# Antibody Fv design against a GAF domain-containing protein

The target was a GAF domain-containing protein from Actinomycetes.

Target sequence: MTRPELSVARAFADLADALVDDFDLIDFLHLVAVRSQQSLGVDAVGILLADNHGGLNVVAASSEAARLLELFQLQAAEGPCLECYLSGTTVSSPDLAAEARWPRFVTHALKAGYRGVHAVPMRLHDTTIGGIDCAR

Starting Fv: VH: QVQLQQSGSEMARPGASVKLPCKASGDFLTTYPIHWVKQRHGHGPEWIGNIYTVYGYTNYAEKFKNKVTLTVDRSSRTVYMHLSRLTSEDSAVYYCTRTGEYGGMEYWGQGTSLTVSS VL: DILMTQTPLSLPVSLGDQASISCRSSQNDDDEDVNQFLEWYLQRPGQSPKLLIYKVSNRASGVPDRFSGSGSGTDFTLKISRVEAEDLGIYYCFQIGEFEDTFGGGTKLEIK

In silico complex, binder last:
Amino acid sequence: MTRPELSVARAFADLADALVDDFDLIDFLHLVAVRSQQSLGVDAVGILLADNHGGLNVVAASSEAARLLELFQLQAAEGPCLECYLSGTTVSSPDLAAEARWPRFVTHALKAGYRGVHAVPMRLHDTTIGGIDCAR
Amino acid sequence: QVQLQQSGSEMARPGASVKLPCKASGDFLTTYPIHWVKQRHGHGPEWIGNIYTVYGYTNYAEKFKNKVTLTVDRSSRTVYMHLSRLTSEDSAVYYCTRTGEYGGMEYWGQGTSLTVSS
Amino acid sequence: DILMTQTPLSLPVSLGDQASISCRSSQNDDDEDVNQFLEWYLQRPGQSPKLLIYKVSNRASGVPDRFSGSGSGTDFTLKISRVEAEDLGIYYCFQIGEFEDTFGGGTKLEIK
């Protein structure tokens, strides 16, 4: 996952450049999610952004299943992307069967067929504005 | 280290509502949920629901969805359990408890004894 | 709705005996890892419950090694290798689910 995470980070640099061009942000983030899922060879990618109240919203996902996974994380108020956003650091759980954090998220993710997750903080300049969640 | 402070006793009449506090010392806005547990005298505990203080999201056991509302007051670092339309079946000890870093309900309040009688 | 069934309801022992308490979850899923958030609690008279075991087999801080948990799928067991007087009380299993959590009905560990 470390090499795929670097590929995702480069996609975010391209995102910052595209925002200068008055691009439709949601359509672009959808492209980023799909490209990241394909490049990393994972089953799901979700992109979450903070609103003005500090809460996260699902703004893009590689599939409907990916969107539902991220929506469940927000419903349960626990999970790797939420922790990633709050801490500002990468959060990894490569084997969900062994994970002790986030029991509701882990139970849901396992039932949906996912076995590992990774979350990377999304920054604009020095500010964490959200996160990218990758599941396989 | 977390300590959970609850009121000792509460009394109420049937049909009324009560608001039970659970005040946390230490870190409050975390991803470790605060749970509420009901235990009637001579019975086992029942999980009521939980609340994640960071976003205020809640989960409830189906039995309690129409009886209980959990809320958070960030300024006082307190979670409240609101019980409505009280009956004698609501007389119980109510615990708040918080999940520990490695899992499990590690930190327990001392419990609030609620008595509902006319 | 998850139903947690404990057996036996009462377990009379002599001090120093082995004790074994069973818990069965009604949560039916082909993936045995779905039920892995299974916990055990001891409640002594007049006290709040105390966490003993989390995630099936991990002892909480300060819990003696005479306590062990095991199981998978829907069937779980708590064992006490040598019962001491401080171990007497009611044991509850607890299953964390996707949406709600459930305690078992309890097993009273008492002197014969």

All structures and outcomes here came from a structural model and remain plausible but untested predictions.

## CDR-L3 and the heavy-chain loops

Trial 1 swapped L:phenylalanine 99 to alanine and L:glutamate 100 to isoleucine in CDR-L3 (H: and L: mark the sequentially numbered heavy and light chains; target residues have no prefix). L:Phe99 had rested against Phe72, while L:Glu100 only grazed Arg104. Computed binding fell sharply. No reliable pose emerged, so the loss of aromatic packing was only a possible cause. The starting design remained the template, the best design so far and the basis for the next trial.

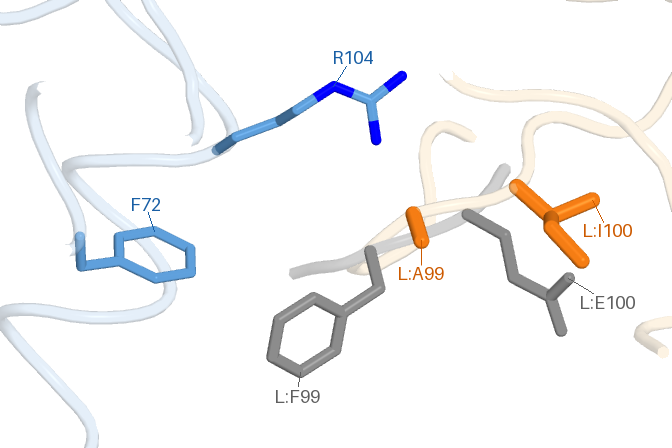
L:Phe99 to alanine and L:Glu100 to isoleucine, with old side chains in gray, new ones in orange, and target Phe72 and Arg104 in blue. Dashes in these pictures mark polar contacts in a single prediction; the text counts only contacts that most of the models share.

Trial 2 changed H:tyrosine 57 to histidine in CDR-H2 and L:aspartate 101 to tryptophan in CDR-L3. The tyrosine had touched Leu74 and Ala77, and the aspartate had formed a salt bridge with Arg104. The pair badly underperformed the template in silico and could not be placed with confidence. Replacing a charge partner with a bulky ring may have hurt, but neither swap was tested alone.

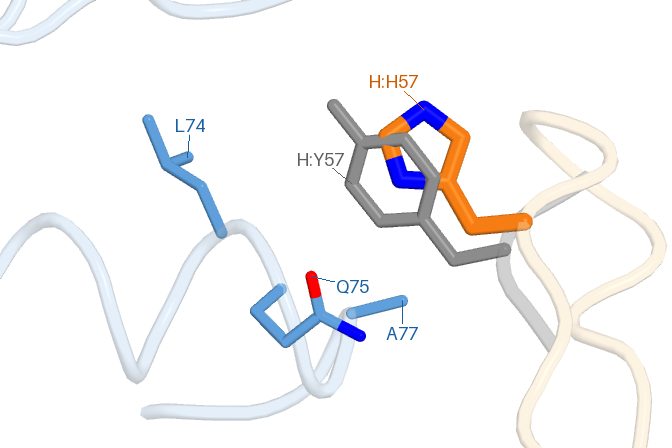
H:Tyr57 to histidine, overlaid on the earlier pose, near Leu74, Gln75 and Ala77.

Trial 3 made two CDR-H2 swaps, H:tyrosine 52 to histidine and H:tyrosine 55 to isoleucine. H:Tyr52 had contacted Ala77 and hydrogen-bonded to Glu78, and H:Tyr55 had lain against Gly55 and Leu82. The variant was predicted to bind better and became the template. The histidine kept Ala77, the isoleucine kept Leu82, and H:Tyr102 reached Ala100. Smaller side chains perhaps suited this largely nonpolar patch, though the credit could not be divided.

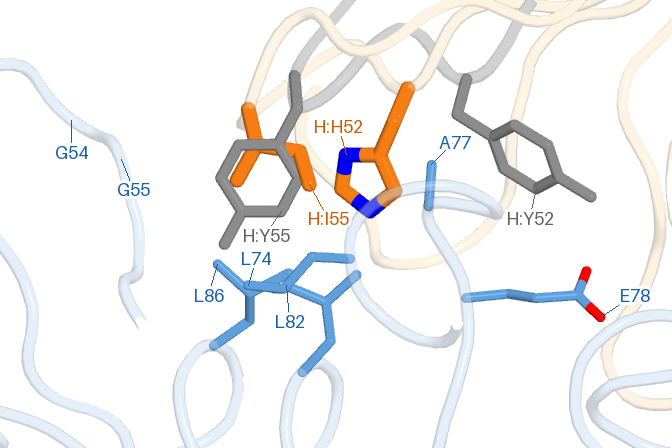
H:Tyr52 to histidine and H:Tyr55 to isoleucine, with Gly55, Ala77, Glu78 and Leu82.

In trial 4, the swap was H:tyrosine 57 to serine, replacing a ring that leaned on Leu74. Computed binding went up, and the serine was carried forward. It hydrogen-bonded to the Leu74 backbone, while H:Asn59 and the backbone of H:Thr58 gained hydrogen bonds to Gln75. A small polar residue probably let this stretch settle closer to the target.

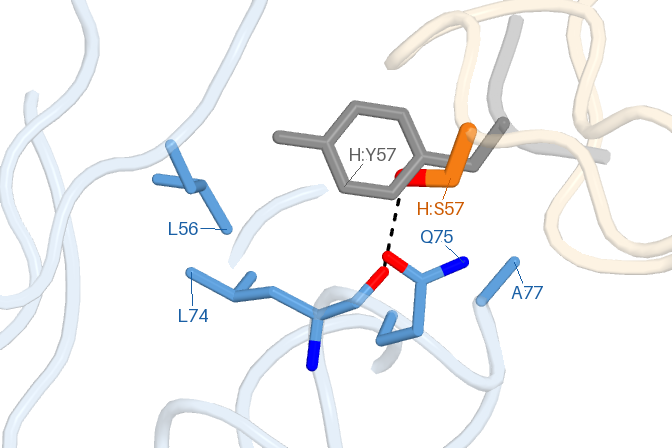
H:Tyr57 to serine, beside Leu74, Gln75 and Ala77.

Trial 5 changed H:threonine 58 to serine, at a residue whose backbone bonded to Gln75. Predicted binding was about the same, and the template kept threonine. The bond survived, as expected for a main-chain contact, suggesting that the threonine's methyl group mattered little.

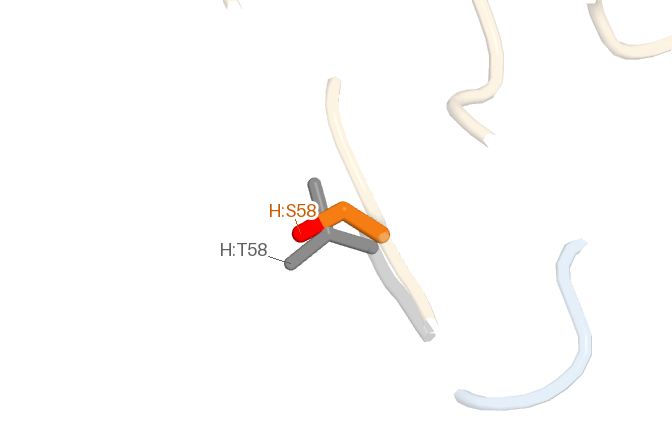
H:Thr58 to serine, with no target residue near enough to show.

Trial 6 combined H:histidine 52 to phenylalanine with H:glycine 103 to valine in CDR-H3. The histidine had touched Ala77 and Leu82, and the glycine had skimmed Ala100 and Pro103. This design was predicted to bind far worse. The phenylalanine retained only Ala77, the valine found no lasting partner, and H:Thr31 and H:Val54 lost Leu86. Extra bulk at either position may have disturbed the neighboring loops.

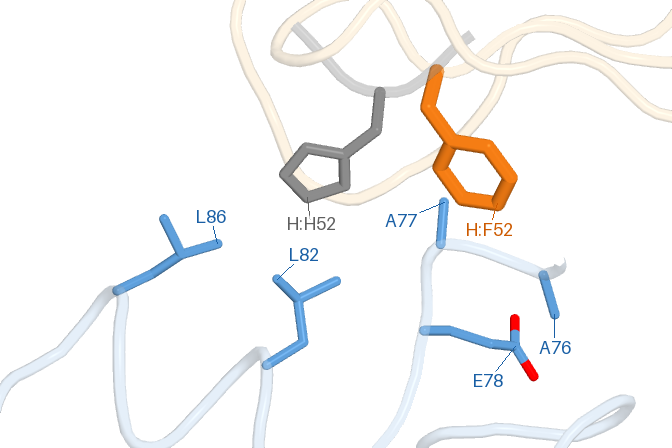
H:His52 to phenylalanine, with Ala77, Leu82 and Leu86.

Trial 7 swapped H:threonine 58 to alanine and L:glutamate 98 to arginine. H:Thr58 had made its backbone bond to Gln75, while the CDR-L3 glutamate had touched Phe72, hydrogen-bonded to His108 and paired with Lys111. Computed binding dropped steeply, and the model gave no dependable pose. A positive charge near Lys111 and Arg104 was a plausible cause, although the alanine could have contributed.

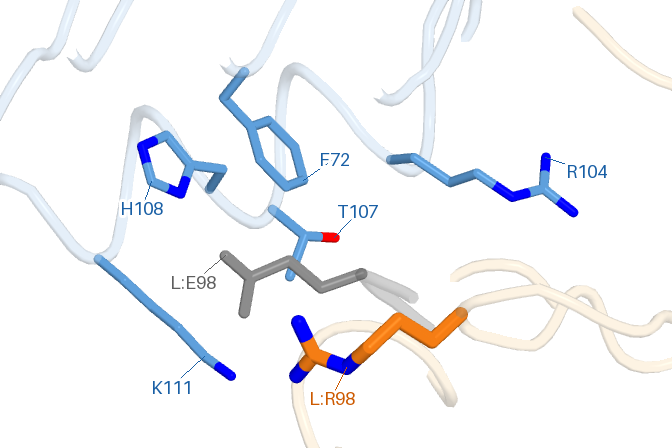
L:Glu98 to arginine, among Phe72, Arg104, His108 and Lys111.

## CDR-L2, CDR-L1 and the heavy-chain side

Trial 8 changed L:lysine 55 to leucine in CDR-L2. The lysine had hydrogen-bonded to the Ala97 backbone and lain along Glu99 and Ala100. The variant underperformed in silico by a wide margin. Leucine touched Ala98 and Ala100, but its side chain could not hydrogen-bond, and H:Thr58 and H:Asn59 lost their bonds to Gln75. The lysine may therefore have helped orient the whole Fv.

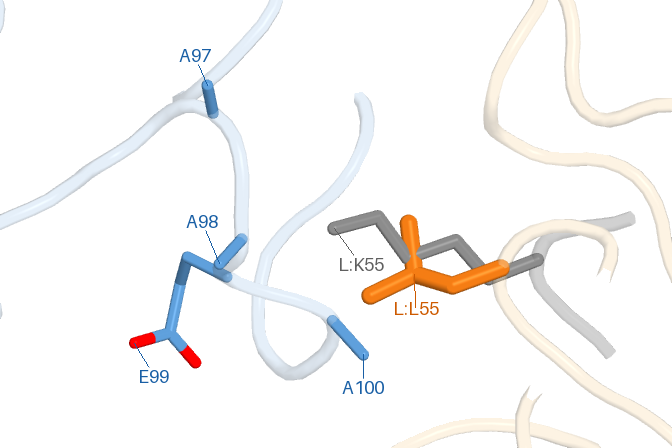
L:Lys55 to leucine, next to Ala97, Ala98, Glu99 and Ala100.

Trial 9 paired H:leucine 29 to phenylalanine in CDR-H1 with L:aspartate 33 to glycine in CDR-L1. The leucine had made no consistent target contact, and the aspartate had formed a salt bridge with Arg115. The pair outperformed the template in silico, and both swaps were kept. Neither new residue held on to the target, although H:Pro33 gained Ala77 and H:Thr31 lost Glu83 and Leu86. These contacts did not explain the improvement.

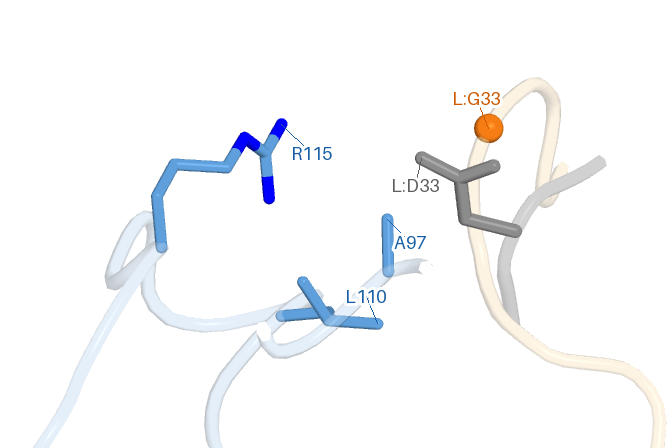
L:Asp33 to glycine, with Ala97, Leu110 and Arg115.

Trial 10 swapped H:isoleucine 55 to tyrosine and H:serine 57 to tyrosine. In this template, the isoleucine sat against Leu74 and Leu82, and the serine bonded to the Leu74 backbone and touched Gln75. Computed binding went far down. Yet H:Tyr55 spread over Gly54, Gly55, Leu56, Leu82 and Tyr85, and both tyrosines hydrogen-bonded to the target's backbone. Broader contact was evidently not enough, perhaps because the large rings fitted less comfortably.

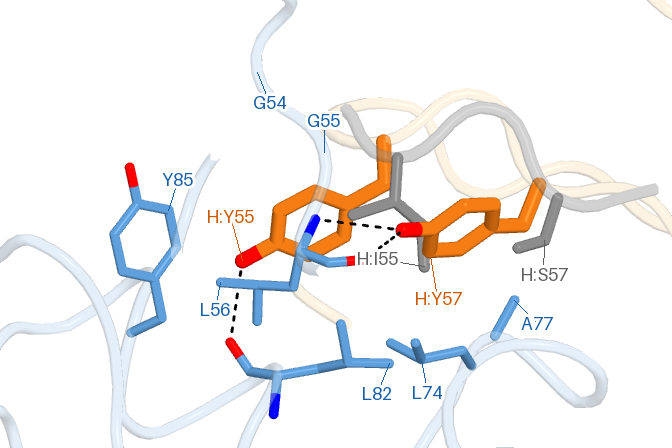
H:Ile55 and H:Ser57 to tyrosine, with Leu56, Leu74, Leu82 and Tyr85.

Trial 11 changed L:valine 34 to leucine, where CDR-L1 met Thr107 and Leu110. The design was predicted to bind worse. The pose shifted, placing the leucine on Pro103, Arg104 and Thr107, while H:Ile55 and H:Ser57 lost their contacts with Leu74. The longer side chain seemed to be accommodated at the heavy chain's expense.

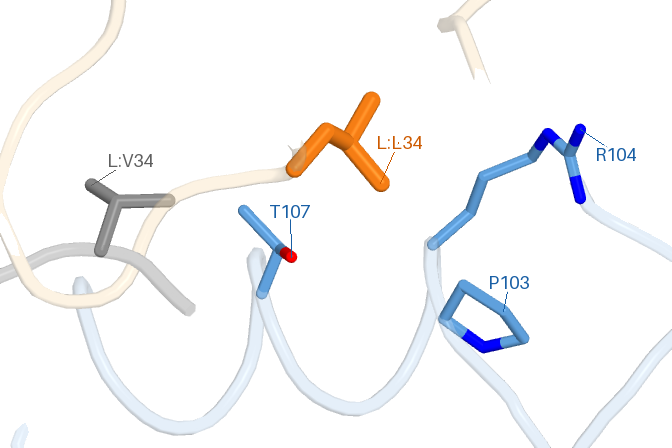
L:Val34 to leucine near Pro103, Arg104 and Thr107, with the old binder overlaid on the new pose.

## Around Leu74, Gln75 and His108

Trial 12 swapped H:proline 33 to alanine and H:isoleucine 55 to asparagine. The proline had touched Ala77, and the isoleucine Leu74 and Leu82. In silico, the variant greatly underperformed. The alanine made no stable contact, and the asparagine traded packing for a hydrogen bond to the Leu74 backbone. New polar bonds probably failed to repay the nonpolar contact lost at both positions.

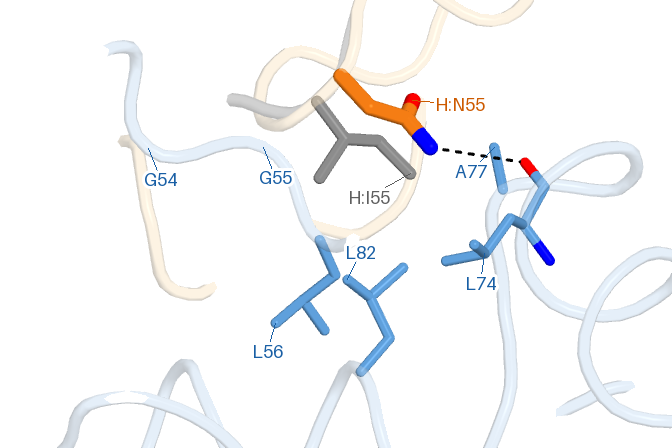
H:Ile55 to asparagine, facing Leu74, Ala77 and Leu82.

Trial 13 tested H:isoleucine 55 to leucine alone, at the same contact with Leu74 and Leu82. Computed binding went down. Leucine kept Leu82 but met Gly55 and Leu56 instead of Leu74. Since the two residues match in size and are similarly hydrophobic, the position of the branch probably mattered.

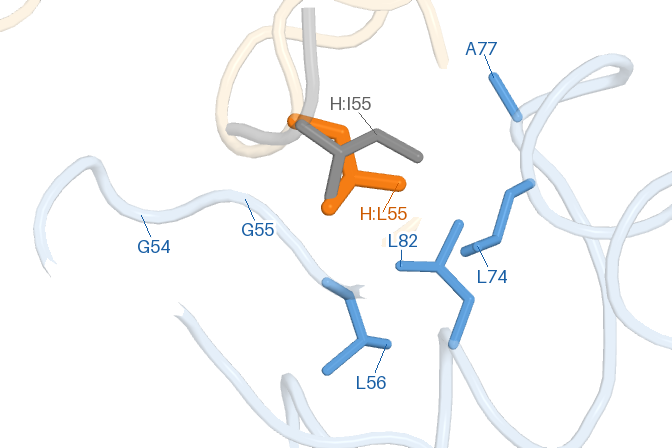
H:Ile55 to leucine, with Gly55, Leu56, Leu74 and Leu82.

Trial 14 changed L:glutamate 98 to aspartate, shortening the side chain that engaged Phe72, His108 and Lys111. Computed binding held roughly level, and the template kept glutamate. Aspartate lost those contacts and only brushed Arg104, while L:Phe99 gained Gln75 and Ala76. Either the new packing compensated, or negative charge mattered more here than the exact contacts.

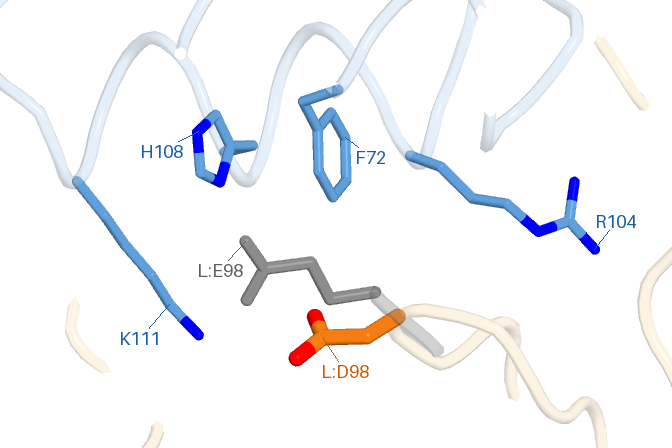
L:Glu98 to aspartate, near Phe72, Arg104, His108 and Lys111.

Trial 15 combined H:isoleucine 55 to asparagine with H:serine 57 to phenylalanine. The old residues had together covered Leu74, Gln75 and Leu82. The pair was predicted to bind much worse. Asparagine had no steady partner, phenylalanine only grazed Leu74 and Ala77, and H:Thr58 and H:Asn59 lost bonds to Gln75. Reversing the nonpolar and polar positions apparently mismatched the loop to this surface.

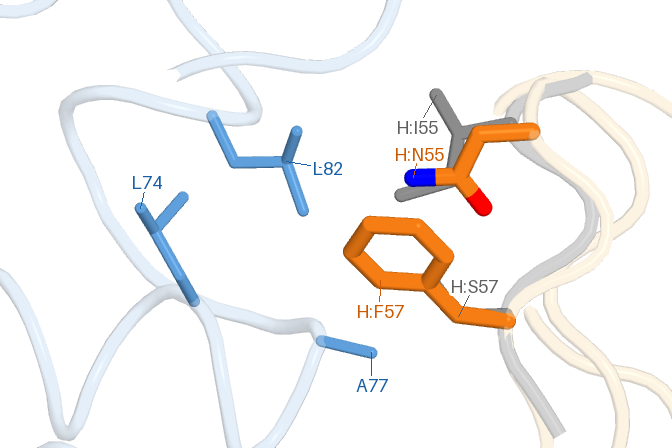
H:Ile55 to asparagine and H:Ser57 to phenylalanine near Leu74, Ala77 and Leu82, with the old binder overlaid on the new pose.

In trial 16, the swap was H:asparagine 59 to isoleucine. The asparagine had hydrogen-bonded to both the backbone and side chain of Gln75. The variant underperformed in silico. Isoleucine settled against Ala76 and Arg104, and H:Ser57 and H:Thr58 also let go of Gln75, suggesting that the amide had supported its neighbors' contacts.

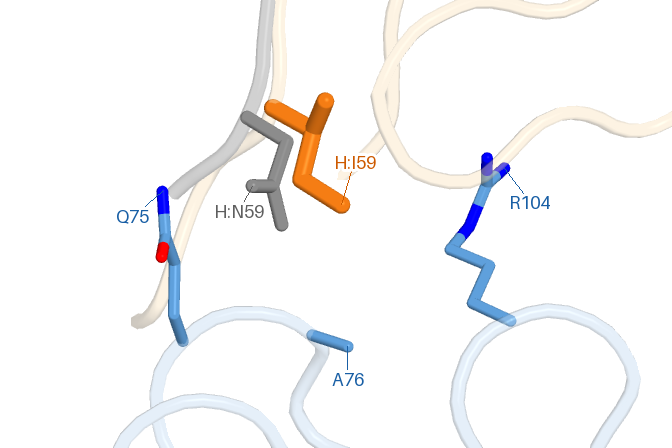
H:Asn59 to isoleucine, beside Gln75, Ala76 and Arg104.

Trial 17 swapped H:isoleucine 55 to valine and L:glycine 33 to serine. The isoleucine had spanned Leu74 and Leu82, while the glycine had no regular contact. Computed binding declined. Valine reached only Leu82, and serine lightly touched Leu110. Valine may have been too short to span the patch, though a cost from the serine could not be excluded.

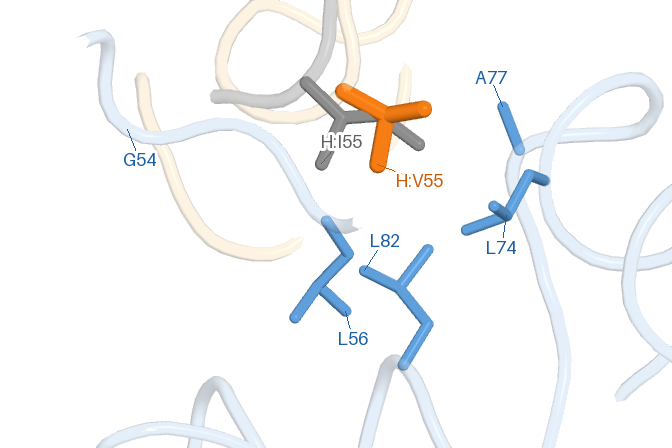
H:Ile55 to valine, with Leu56, Leu74, Ala77 and Leu82.

## The whole interface

The best design was the template from trial 9, predicted to bind far better than the start. It carried H:Phe29, H:His52, H:Ile55, H:Ser57 and L:Gly33.

Final Fv: VH: QVQLQQSGSEMARPGASVKLPCKASGDFFTTYPIHWVKQRHGHGPEWIGNIHTVIGSTNYAEKFKNKVTLTVDRSSRTVYMHLSRLTSEDSAVYYCTRTGEYGGMEYWGQGTSLTVSS VL: DILMTQTPLSLPVSLGDQASISCRSSQNDDDEGVNQFLEWYLQRPGQSPKLLIYKVSNRASGVPDRFSGSGSGTDFTLKISRVEAEDLGIYYCFQIGEFEDTFGGGTKLEIK

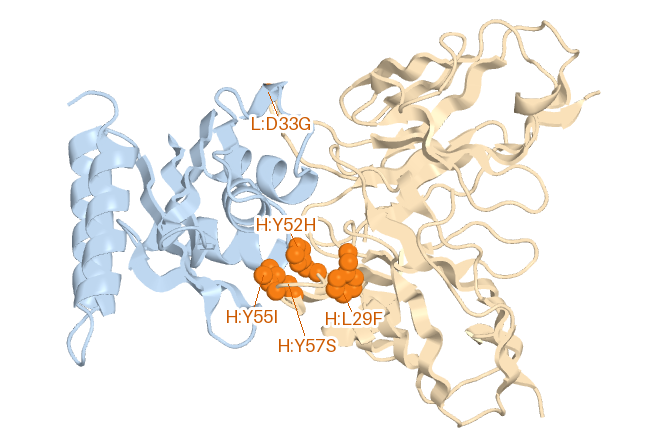
The final complex, with the target in pale blue, the binder in pale orange and side chains changed from the start as orange spheres.

The predictions favored a compact CDR-H2, with H:Ile55 spanning Leu74 and Leu82, a small polar H:Ser57 at the Leu74 backbone, and H:His52 against Ala77. The H:Asn59 amide and the backbone of H:Thr58 held Gln75, and serine served about as well as that threonine.

On the light chain, they favored a short hydrophobic L:Val34 at Thr107 and Leu110, lysine over leucine at L:55, and probably an acidic residue at L:98. Aromatic H:Tyr102 and L:Phe37 covered Ala100, and L:Asp101 paired with Arg104, though none was tested alone.

The single swaps to avoid were leucine at H:55, L:34 or L:55 and isoleucine at H:59. Aromatic rings at H:57 were also disfavored, as were paired swaps that included asparagine at H:55, arginine at L:98, alanine at L:99 or added bulk at H:52 and H:103. Overall, the predictions favored close fit and well-placed hydrogen bonds over broader contact.